Nanobody edits against a zetaproteobacterial CaMKII association-domain protein

The site posed a problem of mixed chemistry: a binder had to cover nonpolar side chains from helices, strands and loops while accommodating the acidic and basic residues among them. The target was a Zetaproteobacteria protein containing a calcium/calmodulin-dependent protein kinase II (CaMKII) association domain, and the binder was a 125-residue nanobody. All structures and binding outcomes described here came from computational prediction, and none was measured.

Target sequence: MRYILLLVALFFSACTDLDKSQIDELLDQRNASISQKNIETYTDLLSQSYLDNAGHEAIKSMQHIFATFEKIEMVSRDRRIQINGKNHAICEQTYVLKVFSDNEWRKMVKREQLKFERENGHWKISSGL

Starting nanobody: QVQLVESGGGSVQAGGSLRLSCAASGKNFLLIAVGWFRQAPGKEREGVAALAYLLGKTYYADSVKGRFTVSLDNAKNTVYLQMNSLKPEDTALYYCAAAIVLSKNLLSPSAYAYWGQGTQVTVSA

A model of the two together, with the target as the first chain:
Amino acid sequence: MRYILLLVALFFSACTDLDKSQIDELLDQRNASISQKNIETYTDLLSQSYLDNAGHEAIKSMQHIFATFEKIEMVSRDRRIQINGKNHAICEQTYVLKVFSDNEWRKMVKREQLKFERENGHWKISSGL
Amino acid sequence: QVQLVESGGGSVQAGGSLRLSCAASGKNFLLIAVGWFRQAPGKEREGVAALAYLLGKTYYADSVKGRFTVSLDNAKNTVYLQMNSLKPEDTALYYCAAAIVLSKNLLSPSAYAYWGQGTQVTVSA
């Protein structure tokens, strides 16, 4: 009885930790895709349902950022991930977007909230861009 | 997707000051340009001020240069227009606008995809 309850608690914790780790990796891939100006990778992080709605404007905006600035650096900090059942999650984080043009670096620092849904077994960004 | 709500309009005497605010909501905000426009009765909407924050560039109509200042508070997602030394000809409905793509003329209404509903500024002699 005690070992069965312990195994279930360890399994639940491991499933939640895996989901948080996967979302962390997704967000690190987002930062890298922006820093490397990789629009294909950036786009692949969005769910199809999001792309069919407001997500296409996020792609258009990011393409223009890539075309406007010579160098881009994207990092984030203070990431807080909440798993909401099997297929939904929310992240709040602070991003720092640095851009280089005209021989100067400039930055924008913002607190953001992103929502995620599982699509075909994979976590994807579903809103907030 | 982006909602813009202006505030801070009102009536002042010539020589006075007002500060307009434009609160942006609806997505985590990466706008490449923000602008202020105005429209007086019987006239076309005209560009007043614009900010391309990540380029570090501001733009002003000649009629307001030196009197008006546009700024952005990223933490509050709020754009400001500080209007000093107001004149009766500044009387208009003032609009906030936002763009996700950069155009060559940021004082043109065609550069902007998102618009607020406007706030009235009235300057009496």

Numbering runs sequentially along each chain, without an antibody scheme. In the starting model, the nanobody's CDR1 and CDR3 met the target helix bearing Glu57, Ser61, His64 and Ile65, while CDR2 lay against target Phe69, Val99 and Met108. Every edit was to the nanobody, and each mutant was built on and compared with the best design so far, called the reference, which was initially the starting sequence.

Tyr53Phe, in CDR2, made predicted binding much weaker. The tyrosine had rested against target Met108, and the mutant could not be placed on the target with confidence. Phenylalanine keeps the ring and lacks only the hydroxyl, so that group may have mattered, although the tyrosine's contacts did not show how.

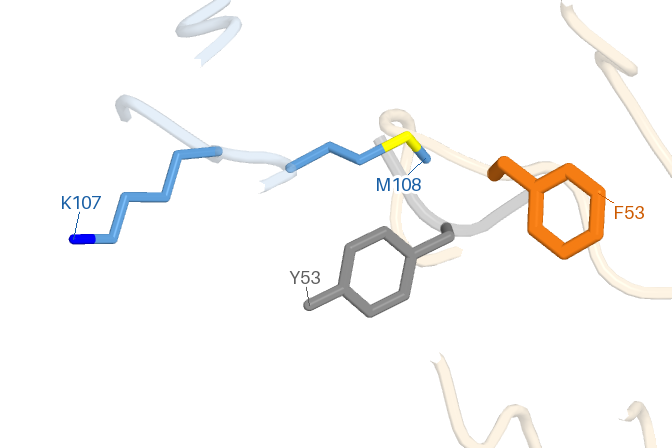
Tyr53Phe beside target Lys107 and Met108, with the old side chain in gray, the new one in orange and target residues in blue. Each close-up shows one of several predicted models, with close polar atoms joined by dashes; the text follows the consensus of the predictions, so the two can differ.

Ile32His in CDR1, Lys57Val in CDR2 and Leu102Asn in CDR3 were together strongly disfavored by the calculation. Binder Ile32 had grazed target Ile65, binder Lys57 had formed a salt bridge with target Asp102, and binder Leu102 had brushed target His64 and Thr68. No reliable complex emerged. Removing the charge pair or making either nonpolar position polar could have been responsible.

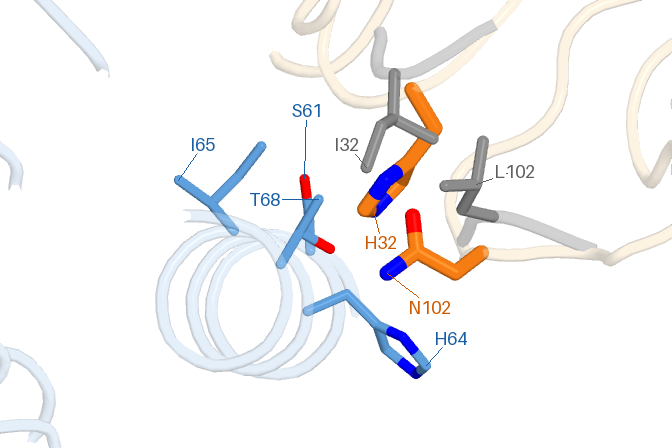
Ile32His and Leu102Asn, overlaid on the earlier design's pose, near target Ser61, His64, Ile65 and Thr68.

Ile100Val, in CDR3, left predicted affinity about the same. Isoleucine had lain against target Glu57 and Ser61. Valine, one carbon smaller, kept the Glu57 contact and hydrogen-bonded to Ser61 through its backbone. Binder Tyr114 also settled against Glu57, while binder Leu30 lost its backbone hydrogen bond to Ser61. These shifts seemed to cancel, and the reference was kept.

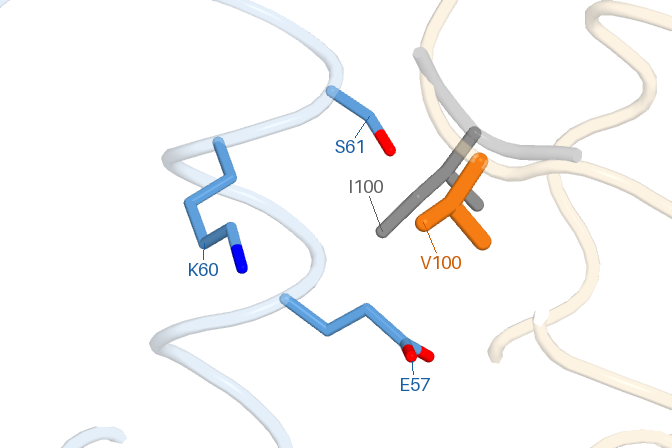
Ile100Val beside target Glu57, Lys60 and Ser61.

With Gly56Thr, in CDR2, predicted affinity fell steeply. The glycine had only skimmed target Arg106, yet the mutant had no dependable binding mode. Glycine takes little room and allows backbone angles that threonine resists, and the loop may have needed either property.

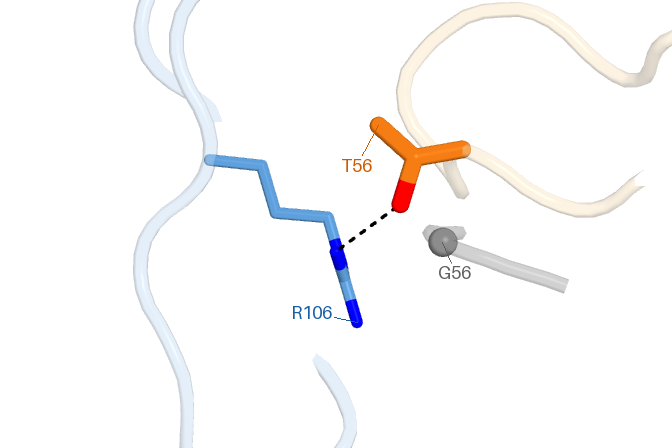
Gly56Thr near target Arg106.

Leu54Ile, also in CDR2, gave far weaker predicted binding. Leucine had nestled among target Phe69, Val99 and Met108, whereas the mutant's placement was uncertain. Isoleucine is equally large and similarly nonpolar but branches closer to the backbone, which suggested that this patch was selective for shape.

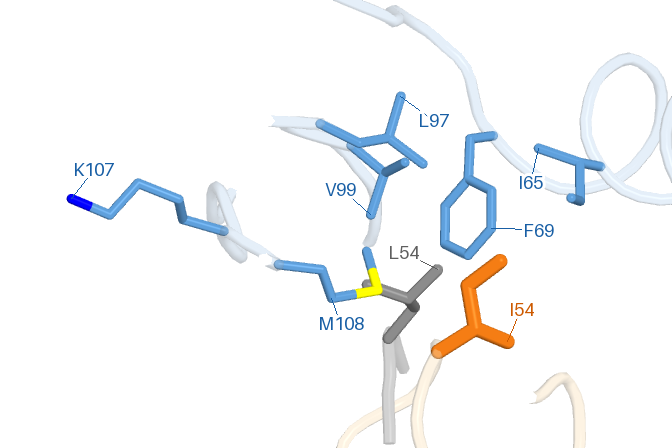
Leu54Ile among target Ile65, Phe69, Leu97, Val99, Lys107 and Met108.

The calculation strongly disfavored Tyr53Met. A flexible, nonpolar chain replaced the ring that had leaned on target Met108, and no trustworthy pose resulted. As with phenylalanine, nonpolar bulk alone apparently could not stand in for tyrosine.

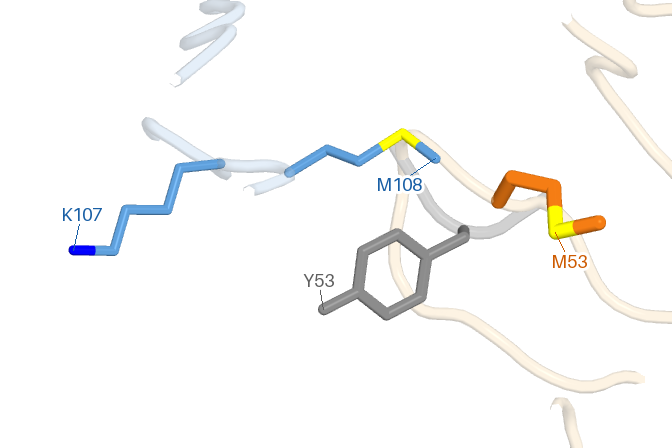
Tyr53Met beside target Lys107 and Met108.

Val34Tyr in CDR1, combined with Ile100Ser and Val101Phe in CDR3, lowered predicted affinity. Binder Tyr34 just reached target Lys110, where valine had had no lasting partner. Binder Ser100 traded packing against target Glu57 and Ser61 for hydrogen bonds to Ser61, and binder Phe101 kept valine's contact with target His64 but not with Lys60. Elsewhere, binder Tyr53 and Asn74 gained hydrogen bonds, while binder Leu30 and Tyr114 lost theirs. The new polar contacts may not have repaid the lost packing along the helix, but no single edit could be blamed.

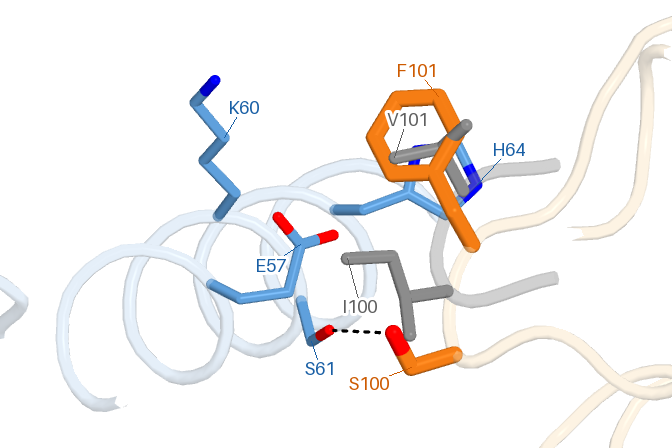
Ile100Ser and Val101Phe against target Glu57, Lys60, Ser61 and His64.

Predicted binding was much weaker for Leu54Phe. Leucine's fit against target Phe69, Val99 and Met108 gave way to an unreliable model of the complex. Together with the isoleucine result, this implied a space that suited leucine's outline and tolerated neither different branching nor a larger, rigid ring.

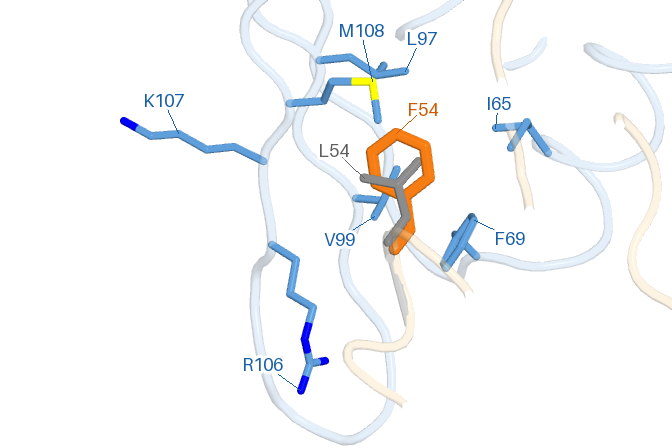
Leu54Phe among target Ile65, Phe69, Leu97, Val99, Lys107, Met108 and Arg106.

Leu55Gly, in CDR2, caused a large fall in predicted affinity. The leucine had covered target Phe69, with its backbone hydrogen-bonded to target Arg106, and the mutant found no convincing position. Glycine could in principle keep that bond, so the likelier costs were lost nonpolar surface and a looser loop.

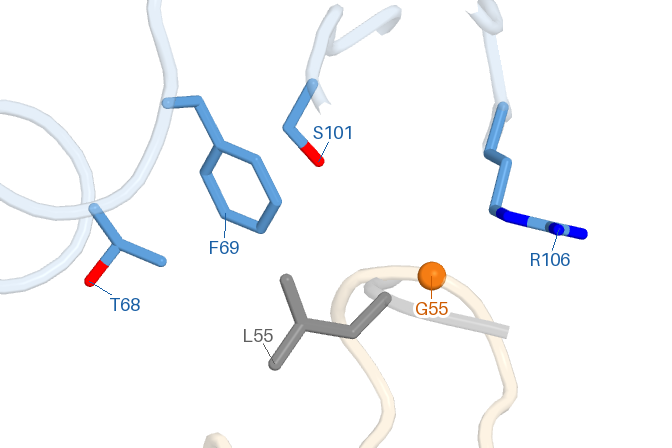
Leu55Gly, overlaid on the earlier design's pose, near target Thr68, Phe69, Ser101 and Arg106.

Leu102Arg, in CDR3, was heavily disfavored by the calculation. Leucine had made only glancing contact with target His64 and Thr68, but with arginine the binding mode became doubtful. A long, charged side chain may have been hard to accommodate where no acidic partner was in contact.

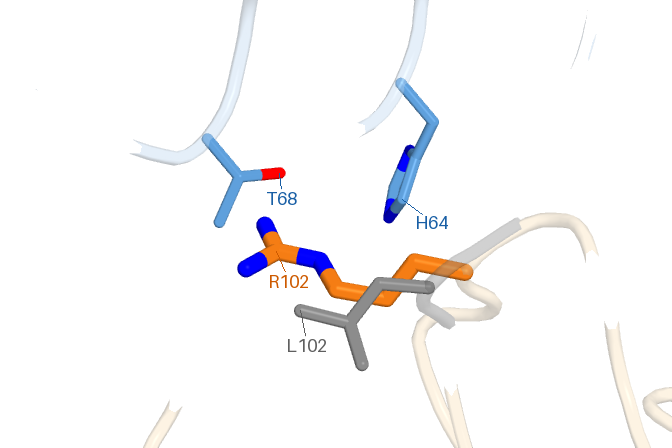
Leu102Arg near target His64 and Thr68.

Ile32Met, in CDR1, made predicted binding stronger. Where isoleucine had scarcely met target Ile65, methionine lay against target His64 and Phe69. Its longer, unbranched chain presumably reached surface that isoleucine could not, outweighing the loss of binder Leu30's backbone hydrogen bond to target Ser61. This mutant became the reference.

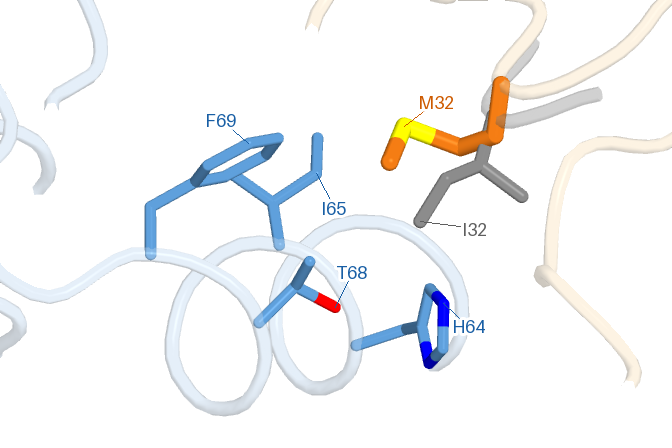
Ile32Met among target His64, Ile65, Thr68 and Phe69.

Predicted affinity dropped sharply with Met32Arg. Methionine's contacts with target His64 and Phe69 were replaced by no credible pose. Arginine is also long and flexible, so reach was apparently not enough, and partly burying its charge was a plausible penalty.

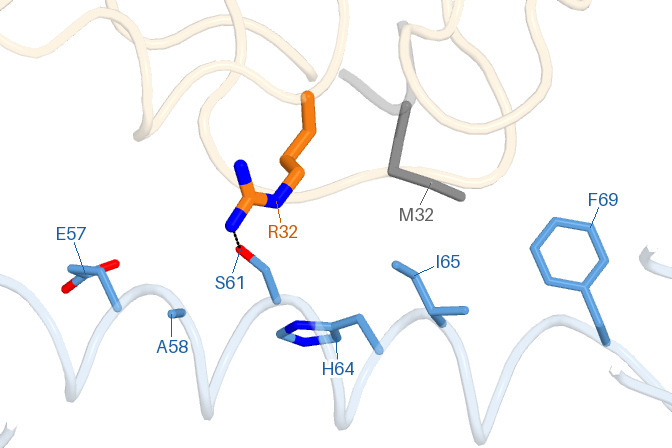
Met32Arg near target Glu57, Ala58, Ser61, His64, Ile65 and Phe69.

Leu55Arg likewise made predicted binding far weaker. Both the old and new side chains rested on target Phe69, so the contacts did not explain the result. Read alongside the glycine mutant, it suggested a need for a substantial but uncharged side chain.

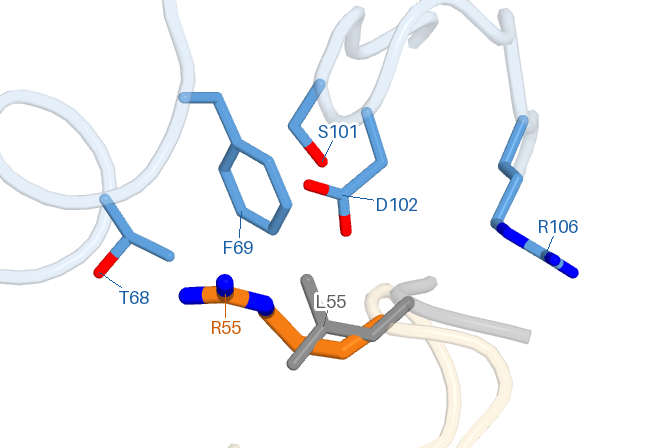
Leu55Arg near target Thr68, Phe69, Ser101, Asp102 and Arg106.

Met32Leu, Ile100Val and Leu102Phe together raised predicted affinity. Binder Leu32 sat against target Ile65 instead of His64 and Phe69, and binder Val100 again touched target Glu57 and hydrogen-bonded through its backbone to Ser61. Binder Phe102 kept the backbone hydrogen bond to target His64 that leucine made in the reference, and added packing against Thr68 and Phe69. The unedited binder Phe29 gained contacts with target Met62 and Met74 and a backbone hydrogen bond to Tyr95. Broader nonpolar coverage probably helped, though the credit could not be divided among the edits. All three were carried into the new reference.

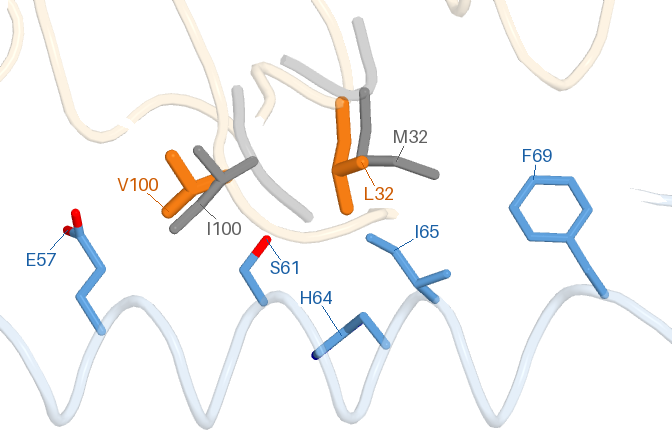
Met32Leu and Ile100Val near target Glu57, Ser61, His64, Ile65 and Phe69.

The combination of Leu32Gly, Val100Pro and Phe102Leu was strongly disfavored by the calculation. Binder Gly32 lost hold of target Ile65. Binder Pro100, which has no backbone NH to donate, lost the hydrogen bond to target Ser61 and only grazed that residue and Glu57. Binder Leu102 remained bonded to target His64 but no longer covered Thr68 and Phe69, and binder Phe29 gave up its recent gains. The loss of packing was widespread and could not be traced to one edit.

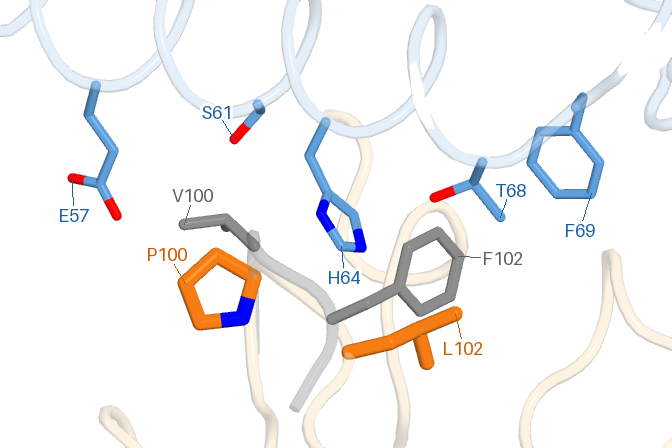
Phe102Leu and Val100Pro near target Glu57, Ser61, His64, Thr68 and Phe69.

With Val34Asn, in CDR1, predicted binding was stronger. Neither valine nor asparagine made a persistent contact with the target, so the interface offered no explanation. An indirect effect on the nanobody's loops was possible. This mutant became the reference.

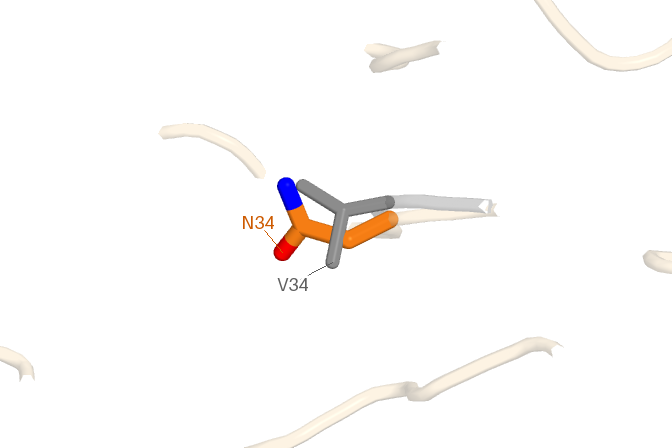
Val34Asn, with no target residue close enough to be drawn.

Leu30Tyr in CDR1, Gly56Arg in CDR2 and Val101Trp in CDR3 jointly sent predicted affinity far lower. Binder Tyr30 met target Met62, where leucine had met Met108. Binder Arg56 formed a salt bridge with target Glu104 but also pressed against the like-charged Arg106, which glycine had only skimmed. Binder Trp101 kept target His64 and lost Lys60. Although binder Leu54 and Asn74 gained contacts and binder Lys27 moved away from the like charge of target Lys115, binder Phe29 lost target Ile65 and Leu97. The three larger side chains may have pushed the loops out of their fit.

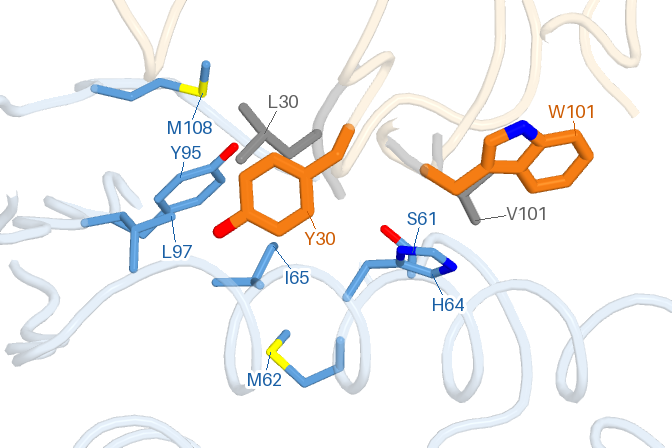
Leu30Tyr and Val101Trp near target Ser61, Met62, His64, Ile65, Tyr95, Leu97 and Met108.

Predicted binding was also far weaker with Leu32Phe, Tyr53Trp and Gly56Ser. The original binder residues had touched target Ile65, Met108 and, lightly, Arg106, respectively, and the mutant could not be positioned reliably. Each edit added bulk, so crowding was plausible, but their separate effects were unknown.

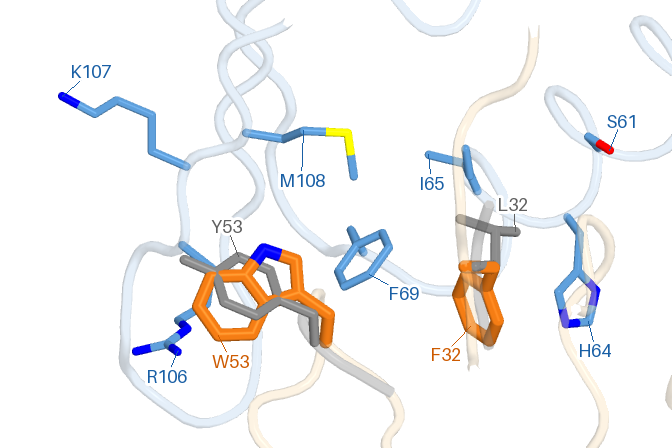
Leu32Phe and Tyr53Trp near target Ser61, His64, Ile65, Phe69, Arg106, Lys107 and Met108.

The best design overall was the reference established by Val34Asn, which differed from the start by Ile32Leu, Val34Asn, Ile100Val and Leu102Phe. Its predicted binding was far stronger than that of the starting nanobody, and its interface was modelled with confidence.

Final nanobody: QVQLVESGGGSVQAGGSLRLSCAASGKNFLLLANGWFRQAPGKEREGVAALAYLLGKTYYADSVKGRFTVSLDNAKNTVYLQMNSLKPEDTALYYCAAAVVFSKNLLSPSAYAYWGQGTQVTVSA

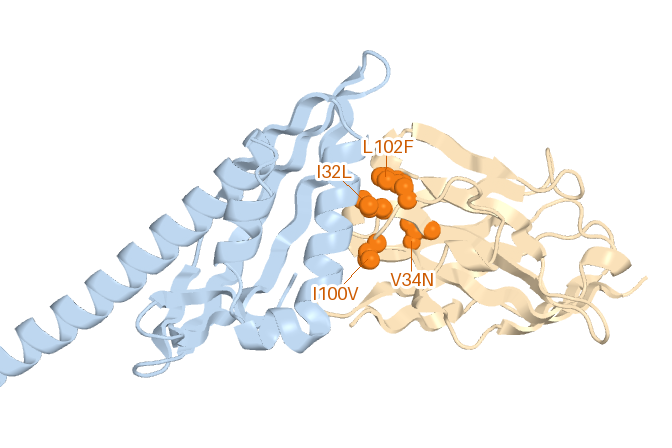
The whole final complex, with the target in pale blue, the nanobody in pale orange and the side chains that differ from the start as orange spheres.

The predictions favored close nonpolar packing supported by backbone hydrogen bonds. In CDR1, binder Phe29, itself never edited, lay among target Met62, Ile65, Met74, Tyr95, Leu97 and Leu129, and binder Leu30 met target Met108. Binder position 32 suited a medium-sized nonpolar side chain, methionine or leucine, and asparagine was preferred to valine at binder position 34 for reasons that remained unclear. In CDR2, the calculation favored keeping binder Tyr53, Leu54, Leu55 and Gly56 over the surface formed by target Phe69, Val99, Arg106 and Met108. In CDR3, it accepted valine or isoleucine at binder position 100 against target Glu57 and Ser61, and the best design had binder Val101 against target Lys60 and His64 and binder Phe102 against target Thr68 and Phe69.

The changes the predictions argued against were arginine at binder positions 32, 55 and 102, removal of the side chain at 55, added bulk at 56, and even conservative substitutions at 53 and 54. Mutants that gained polar contacts while giving up nonpolar packing were also disfavored.